# Nanobody substitutions against a Photorhabdus luminescens protein

The target is a protein, or one domain of it, from Photorhabdus luminescens subsp. laumondii TTO1 (genome segment 11/17): MPGGILRKGSLLIPSGYTDHLYIICCDPVFYPKKTKTCFLAVNISSLKLDIPYDRTCILNCGDHPFIRHPSFVFYGRADIFGSVTVEQHMAAGDIKIHEPCGDSVFDRILSGFDISPHVTLEIRNFYKKYCIN

Starting nanobody, numbered sequentially: QVQLQESGGGLVQAGGSLRLSCAASGNTSSINAMGWYRQAPGKEREFVAGIDDYGDADYADSVKGRFTISRDNAKNTVYLQMNSLKPEDTAVYYCAVWLKIDGLTRRTPSYWGQGTQVTVSS

In silico complex, binder last:
Amino acid sequence: MPGGILRKGSLLIPSGYTDHLYIICCDPVFYPKKTKTCFLAVNISSLKLDIPYDRTCILNCGDHPFIRHPSFVFYGRADIFGSVTVEQHMAAGDIKIHEPCGDSVFDRILSGFDISPHVTLEIRNFYKKYCIN
Amino acid sequence: QVQLQESGGGLVQAGGSLRLSCAASGNTSSINAMGWYRQAPGKEREFVAGIDDYGDADYADSVKGRFTISRDNAKNTVYLQMNSLKPEDTAVYYCAVWLKIDGLTRRTPSYWGQGTQVTVSS
Repeated sequence: MPGGILRKGSLLIPSGYTDHLYIICCDPVFYPKKTKTCFLAVNISSLKLDIPYDRTCILNCGDHPFIRHPSFVFYGRADIFGSVTVEQHMAAGDIKIHEPCGDSVFDRILSGFDISPHVTLEIRNFYKKYCIN
Repeated sequence: QVQLQESGGGLVQAGGSLRLSCAASGNTSSINAMGWYRQAPGKEREFVAGIDDYGDADYADSVKGRFTISRDNAKNTVYLQMNSLKPEDTAVYYCAVWLKIDGLTRRTPSYWGQGTQVTVSS
């Protein structure tokens, strides 16, 4: 059986023709606005020359097994996912799930939700209510 | 439902250029990514290029450096600029879209265009 959707876990989520790395920011919780169990996750993207990026949280090789190049946490791509839908995509082979990242890297990632100007109000509210103990 | 209308195909000599366009209409608010596939006679349909709603693009190795994909989100239109065309590029080119449903996208395109013929002569 696959490991569950768990806080600090990693997801490879397709954008269609390619995969994007996401970090799971909380265990699934019931989310009244969507009337279903959801979780917050945030994208990690590689730095590219001549492309603007969110400077809030920069990660380097060694910070995560899937990070092989300088990367940034793309808070503008953070989203609130339905757990059942993600599980269905995992069963179909579309989404891959991996083991949790280290505590210090995870804490840096979470702290950025309070700093980044790209975090929407809904995402910030979800983060504060469900992702901070 | 999404309808896709391709244009820009035709006959061109080797070394020439063509620009394909594909406009999406209908329920377009869920479109996450758009792209192009091609199918030559007797071959399987193959990925050519894709671009997502953040502008991240990817290309098949066979077209990298010669083809450029771009997207106008306001018009729900994707473009494929094809330069330095070779006879091997001869194919029917299909527009493809991937929908984002419940925040997620499948690997298989959700909708296909009817196709536009590109013929590159020697």

All complexes here are modeled, so structures and binding outcomes alike are predictions rather than measurements.

## CDR contacts around target P14 to H20

Variant A33P behaves as an improved binder in the model. In CDR1, alanine rests only against target Y17, whereas proline also covers S15 and G16. Binder T105 gains hydrogen bonds to the target's P14 and G16 backbone, while binder N32, D52 and D102 each lose one. The rigid ring plausibly fits this stretch more snugly. A33P becomes the baseline.

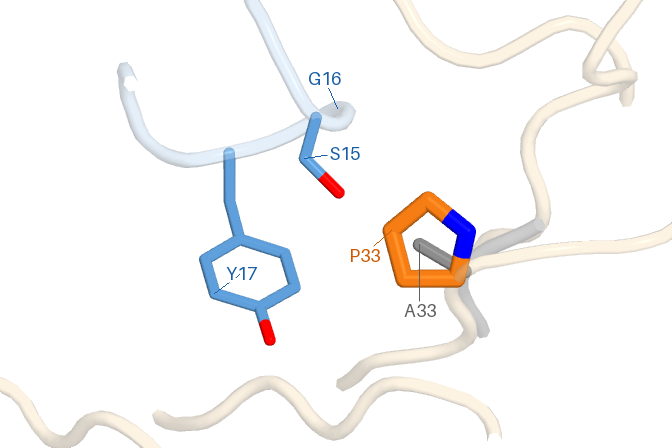
A33P beside target S15, G16 and Y17, with the old side chain gray, the new one orange and target residues blue. Throughout, dashed lines are the polar contacts of just the one model drawn; the text follows the consensus of the predictions, so the two can differ.

If D56V+R107Y is introduced, the predicted verdict for binding is no real change. In CDR2, valine gives up a salt bridge to target R77 and a backbone hydrogen bond to Y17, and leans on F74 instead. In CDR3, tyrosine turns a salt bridge with target D19 into a hydrogen bond and loses D94. Gains and losses may be cancelling, and neither substitution is kept.

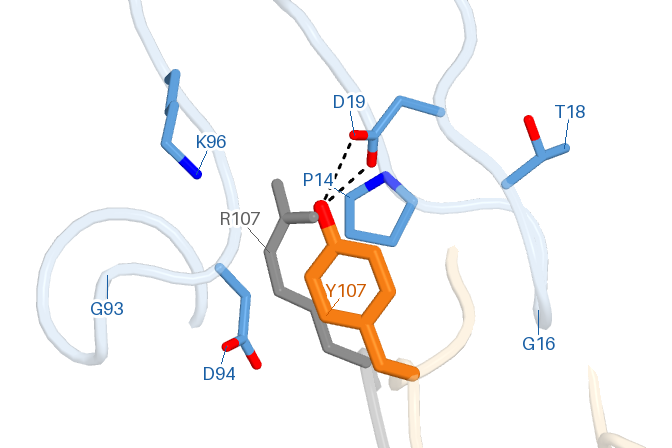
R107Y with target P14, D19 and D94.

The T105V variant's predicted affinity sinks below the baseline. This CDR3 threonine hydrogen-bonds to the backbone of target P14 and G16, while valine merely sits against S15. The two side chains are nearly the same shape, so the missing hydroxyl is the likely cause. T105 stays.

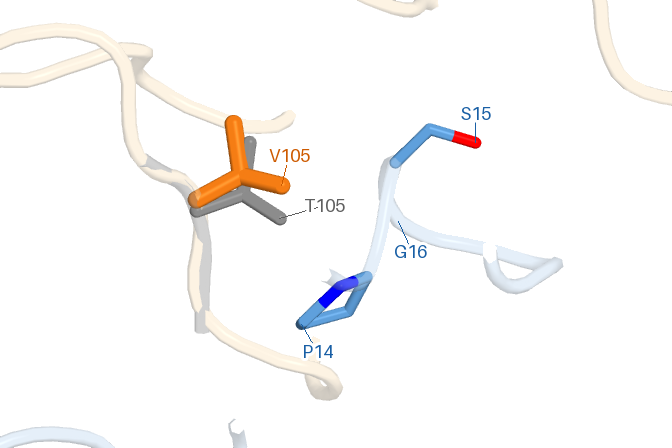
T105V with target P14, S15 and G16.

Variant D52R is modeled as equivalent to the baseline. The CDR2 aspartate pairs with target R77, whereas arginine hydrogen-bonds to H20 and brings positive charge near K48 and R77. Binder D58 also gains a hydrogen bond to target Y17. The new bonds may offset the poorer charge match, and D52 is retained.

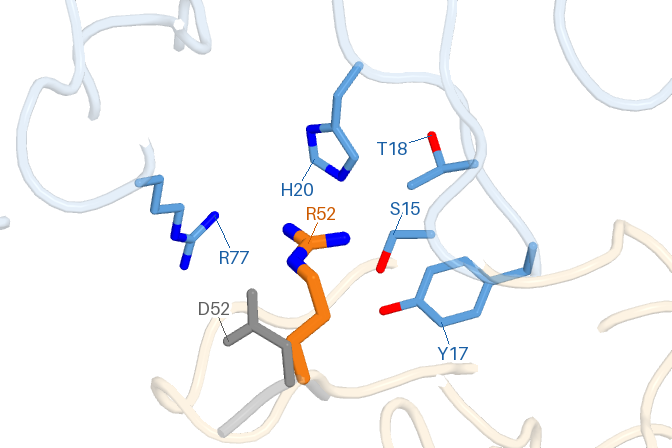
D52R near target Y17, H20 and R77.

## CDR3 along target P14, H89 and D94

If R107Y is introduced alone, the predicted verdict is impairment. Arginine forms a salt bridge with target D19 and hydrogen-bonds to the D94 backbone. Tyrosine keeps contact with P14 and a hydrogen bond to D19, but loses the charge pairing and D94. This suggests that D56V was compensating in the earlier pair. R107 stays.

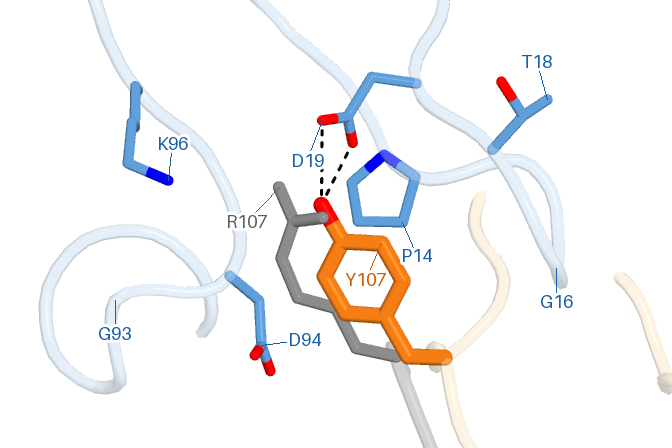
R107Y among target P14, D19 and D94.

The R107F variant's computed affinity falls far below the baseline. Phenylalanine lies against target P14, H89 and D94 but has no polar group to offer D19. Binder L104 also slips off target H89 and I95. New salt bridges from binder K100 and D102 fail to rescue the variant, which is dropped.

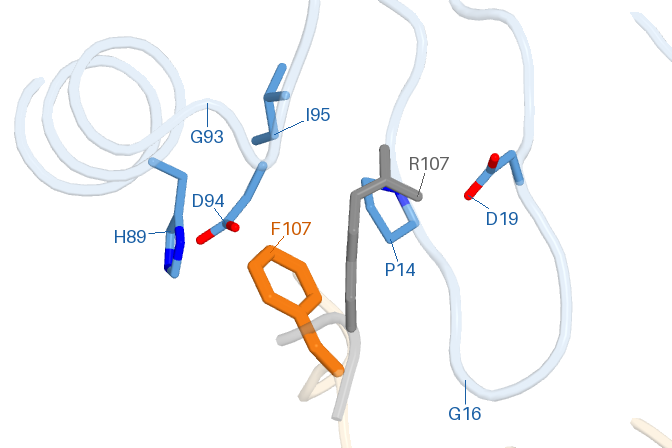
R107F with target P14, D19, H89 and D94.

Variant L104N+R106Y behaves as a compromised binder in the model. Leucine nestles among target I13, F81, T85, V86, H89 and I95, a largely hydrophobic pocket that polar asparagine only grazes. Tyrosine at 106 keeps contact with target H89 but loses arginine's salt bridge to D94. CDR2 contacts shift as well. Either substitution could be responsible, and both are discarded.

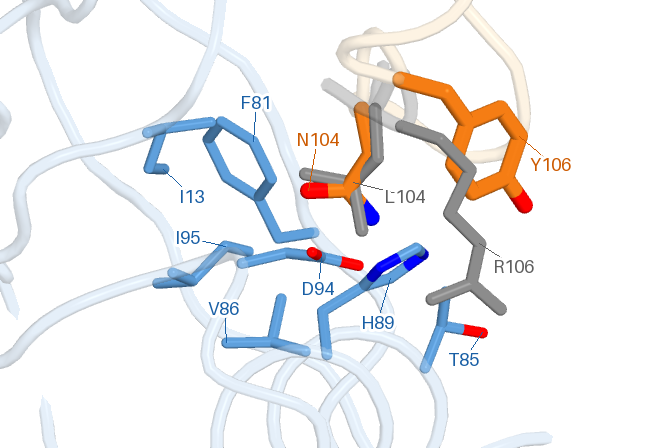
L104N+R106Y with target I13, F81, H89, D94 and I95.

If R107Q is introduced, the predicted verdict is severe impairment. Glutamine retains only the contact with target P14, reaching neither D19 nor D94, so polarity alone seems insufficient. Of the replacements tried here, tyrosine costs least and is the only one that still bonds to D19. Arginine remains in place.

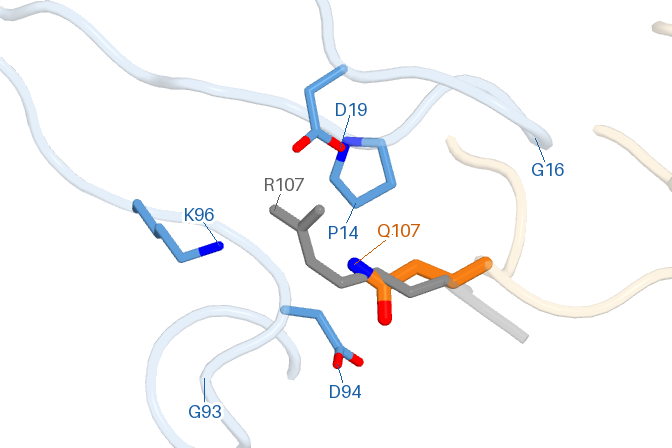
R107Q beside target P14, D19 and D94.

The T105H variant's predicted affinity drops well below the baseline. Like valine, histidine touches target S15 and loses the hydrogen bonds to P14 and G16. Binder R107 also loses some of its hold on target D94. The bulkier ring may displace the loop, which would explain the heavier penalty. T105 is again retained.

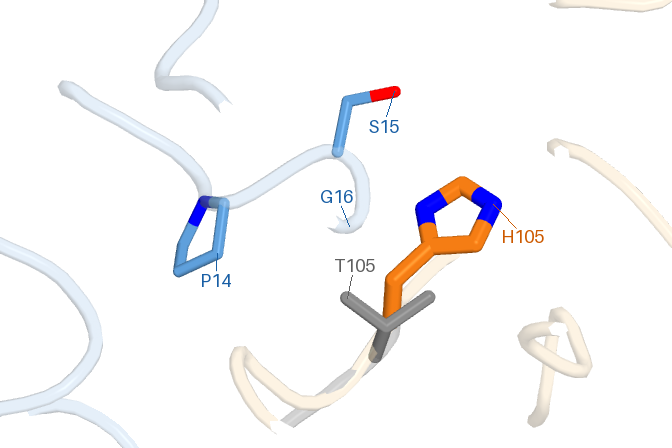
T105H against target P14, S15 and G16.

## The target's R77 patch and F81 pocket

Variant D56E+L104V is modeled as an improved binder. Glutamate gives up aspartate's backbone bond to target Y17, but its longer side chain pairs with both K48 and R77. Valine keeps I13, F81, H89 and I95 in the target pocket while letting go of T85 and V86. Elsewhere, binder D102 gains a backbone hydrogen bond with target G82, binder Y54 picks up target F74 and G76, and binder R107 loosens from target D94. Neither substitution can be credited separately, and both enter the baseline.

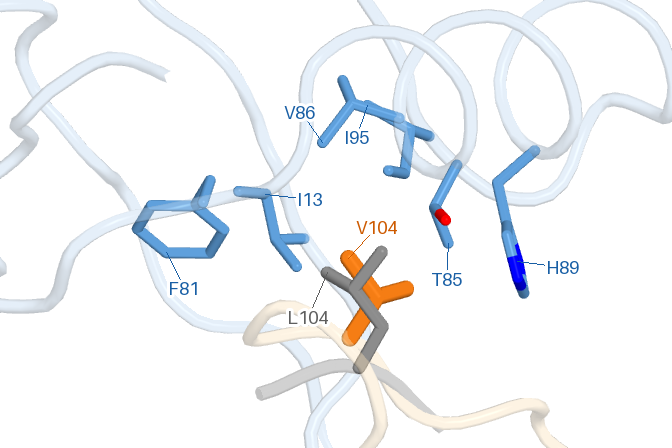
L104V with target I13, F81, H89 and I95.

If Y54T is introduced, the predicted verdict is improvement. The CDR2 tyrosine lies against target F74, G76 and R77 and hydrogen-bonds to the G76 backbone. Threonine keeps only F74 and R77. The contacts do not explain the gain, though a smaller side chain may be easier to accommodate. Y54T is carried forward.

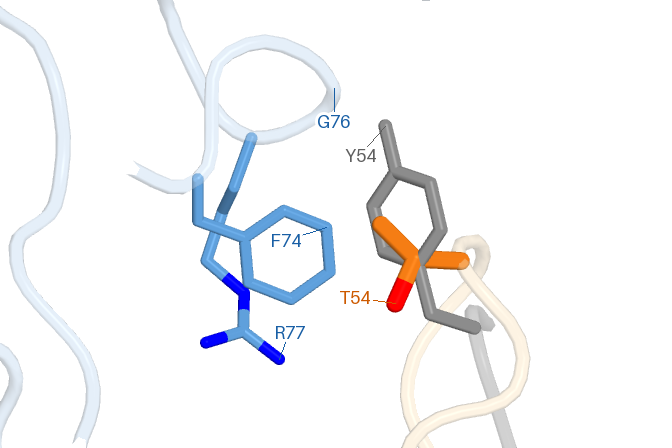
Y54T beside target F74, G76 and R77.

The D102Y+G103L variant's computed affinity sinks far below the baseline. In CDR3, D102 forms a salt bridge with target K36 and hydrogen bonds with G82 and T85, whereas tyrosine only rests on T85. Leucine enters the hydrophobic pocket that glycine skims, while binder V104 loses target I13 and F81, suggesting competition for the same space. The salt bridge from binder K100 to target D79 also disappears. The pair is dropped.

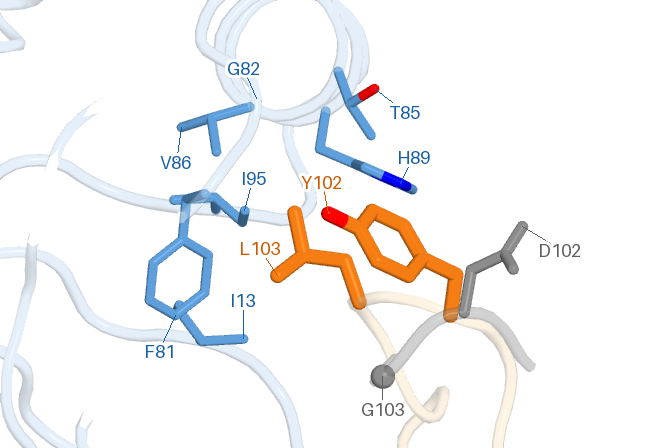
D102Y+G103L near target I13, F81, G82 and T85, with the old binder laid onto the new pose.

Variant D102T+G103N behaves as a badly compromised binder in the model. Threonine makes no lasting target contact in place of aspartate's network. Asparagine hydrogen-bonds to target D79 and touches F81, but binder K100 and V104 lose those respective partners. Both pairs remove an anchoring aspartate and a flexible glycine together, so the damage cannot be assigned to either. D102 and G103 stay.

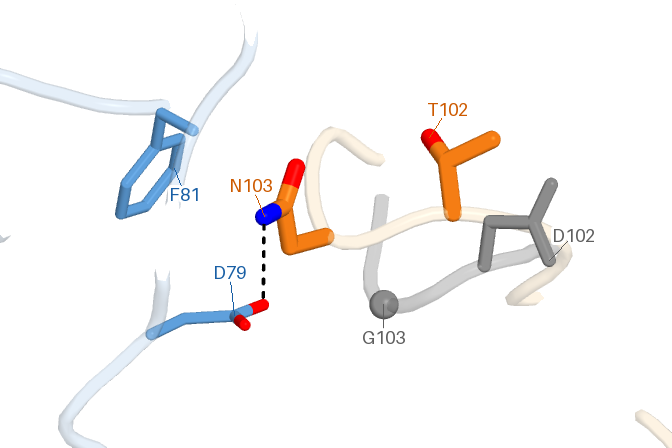
D102T+G103N near target D79 and F81, with the old binder laid onto the new pose.

## CDR2 beside target Y17

If G50D is introduced, the predicted verdict is impairment. Glycine's backbone hydrogen-bonds to target Y17. Aspartate bonds to the Y17 backbone instead, while binder P33 and I51 lose their contacts with that tyrosine. An added side chain probably crowds Y17 out of its seat, and G50 is kept.

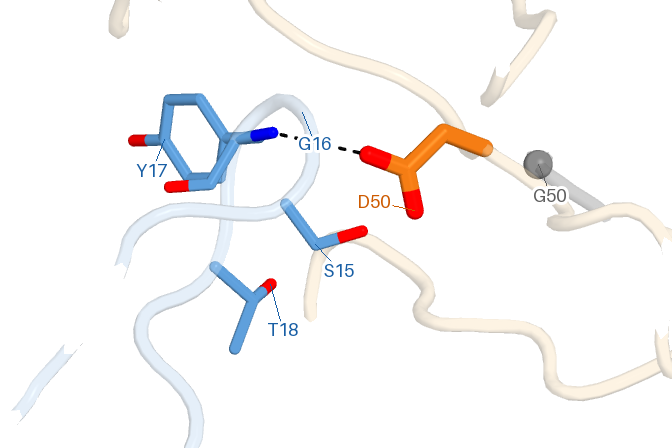
G50D beside target G16, Y17 and T18.

The D58E variant's predicted affinity stays about level with the baseline. Glutamate keeps aspartate's contact with target Y17 and reaches far enough to hydrogen-bond to T18. However, binder G50 loses its bond to target Y17, so the exchange may be an even one. D58 remains.

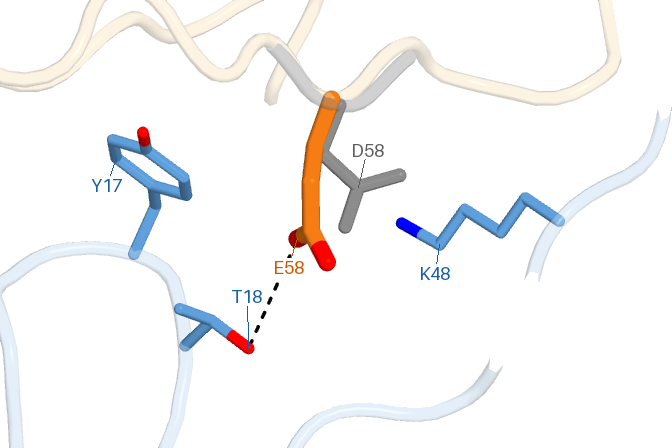
D58E with target Y17 and T18.

## What this target wants from a binder

The best design is A33P+Y54T+D56E+L104V, which is predicted to bind far better than the starting nanobody, with a confidently modeled interface.

Final sequence: QVQLQESGGGLVQAGGSLRLSCAASGNTSSINPMGWYRQAPGKEREFVAGIDDTGEADYADSVKGRFTISRDNAKNTVYLQMNSLKPEDTAVYYCAVWLKIDGVTRRTPSYWGQGTQVTVSS

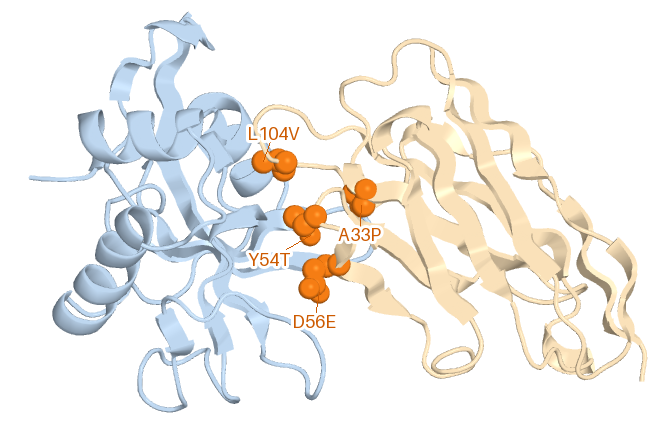
The whole final complex, with the target pale blue, the binder pale orange and side chains that differ from the start shown as orange spheres.

The predictions favor a close fit around target Y17, provided by binder P33, F47, D58, W98 and the backbone of G50 and I51. Proline suits position 33, and position 50 seems best left without a side chain.

In CDR3, they favor a small hydroxyl-bearing residue at 105 for the target's P14 and G16 backbone, and arginine at 107 for target D19 and D94. These positions give the clearest evidence, since every single substitution there lowers predicted binding. Paired substitutions also support an aliphatic residue at 104 for the target's F81 pocket, and keeping D102 and G103 together, with the aspartate facing target K36.

CDR2 is more tolerant near target F74 and R77. The predictions prefer threonine to tyrosine at 54 and accommodate glutamate at 56, while the substitutions tried at 52 and 58 make little difference.

Avoid neutral replacements at 107, losing the hydroxyl at 105, and crowding binder positions 50 or 103. In these models, extra contacts are of little use when they displace existing ones.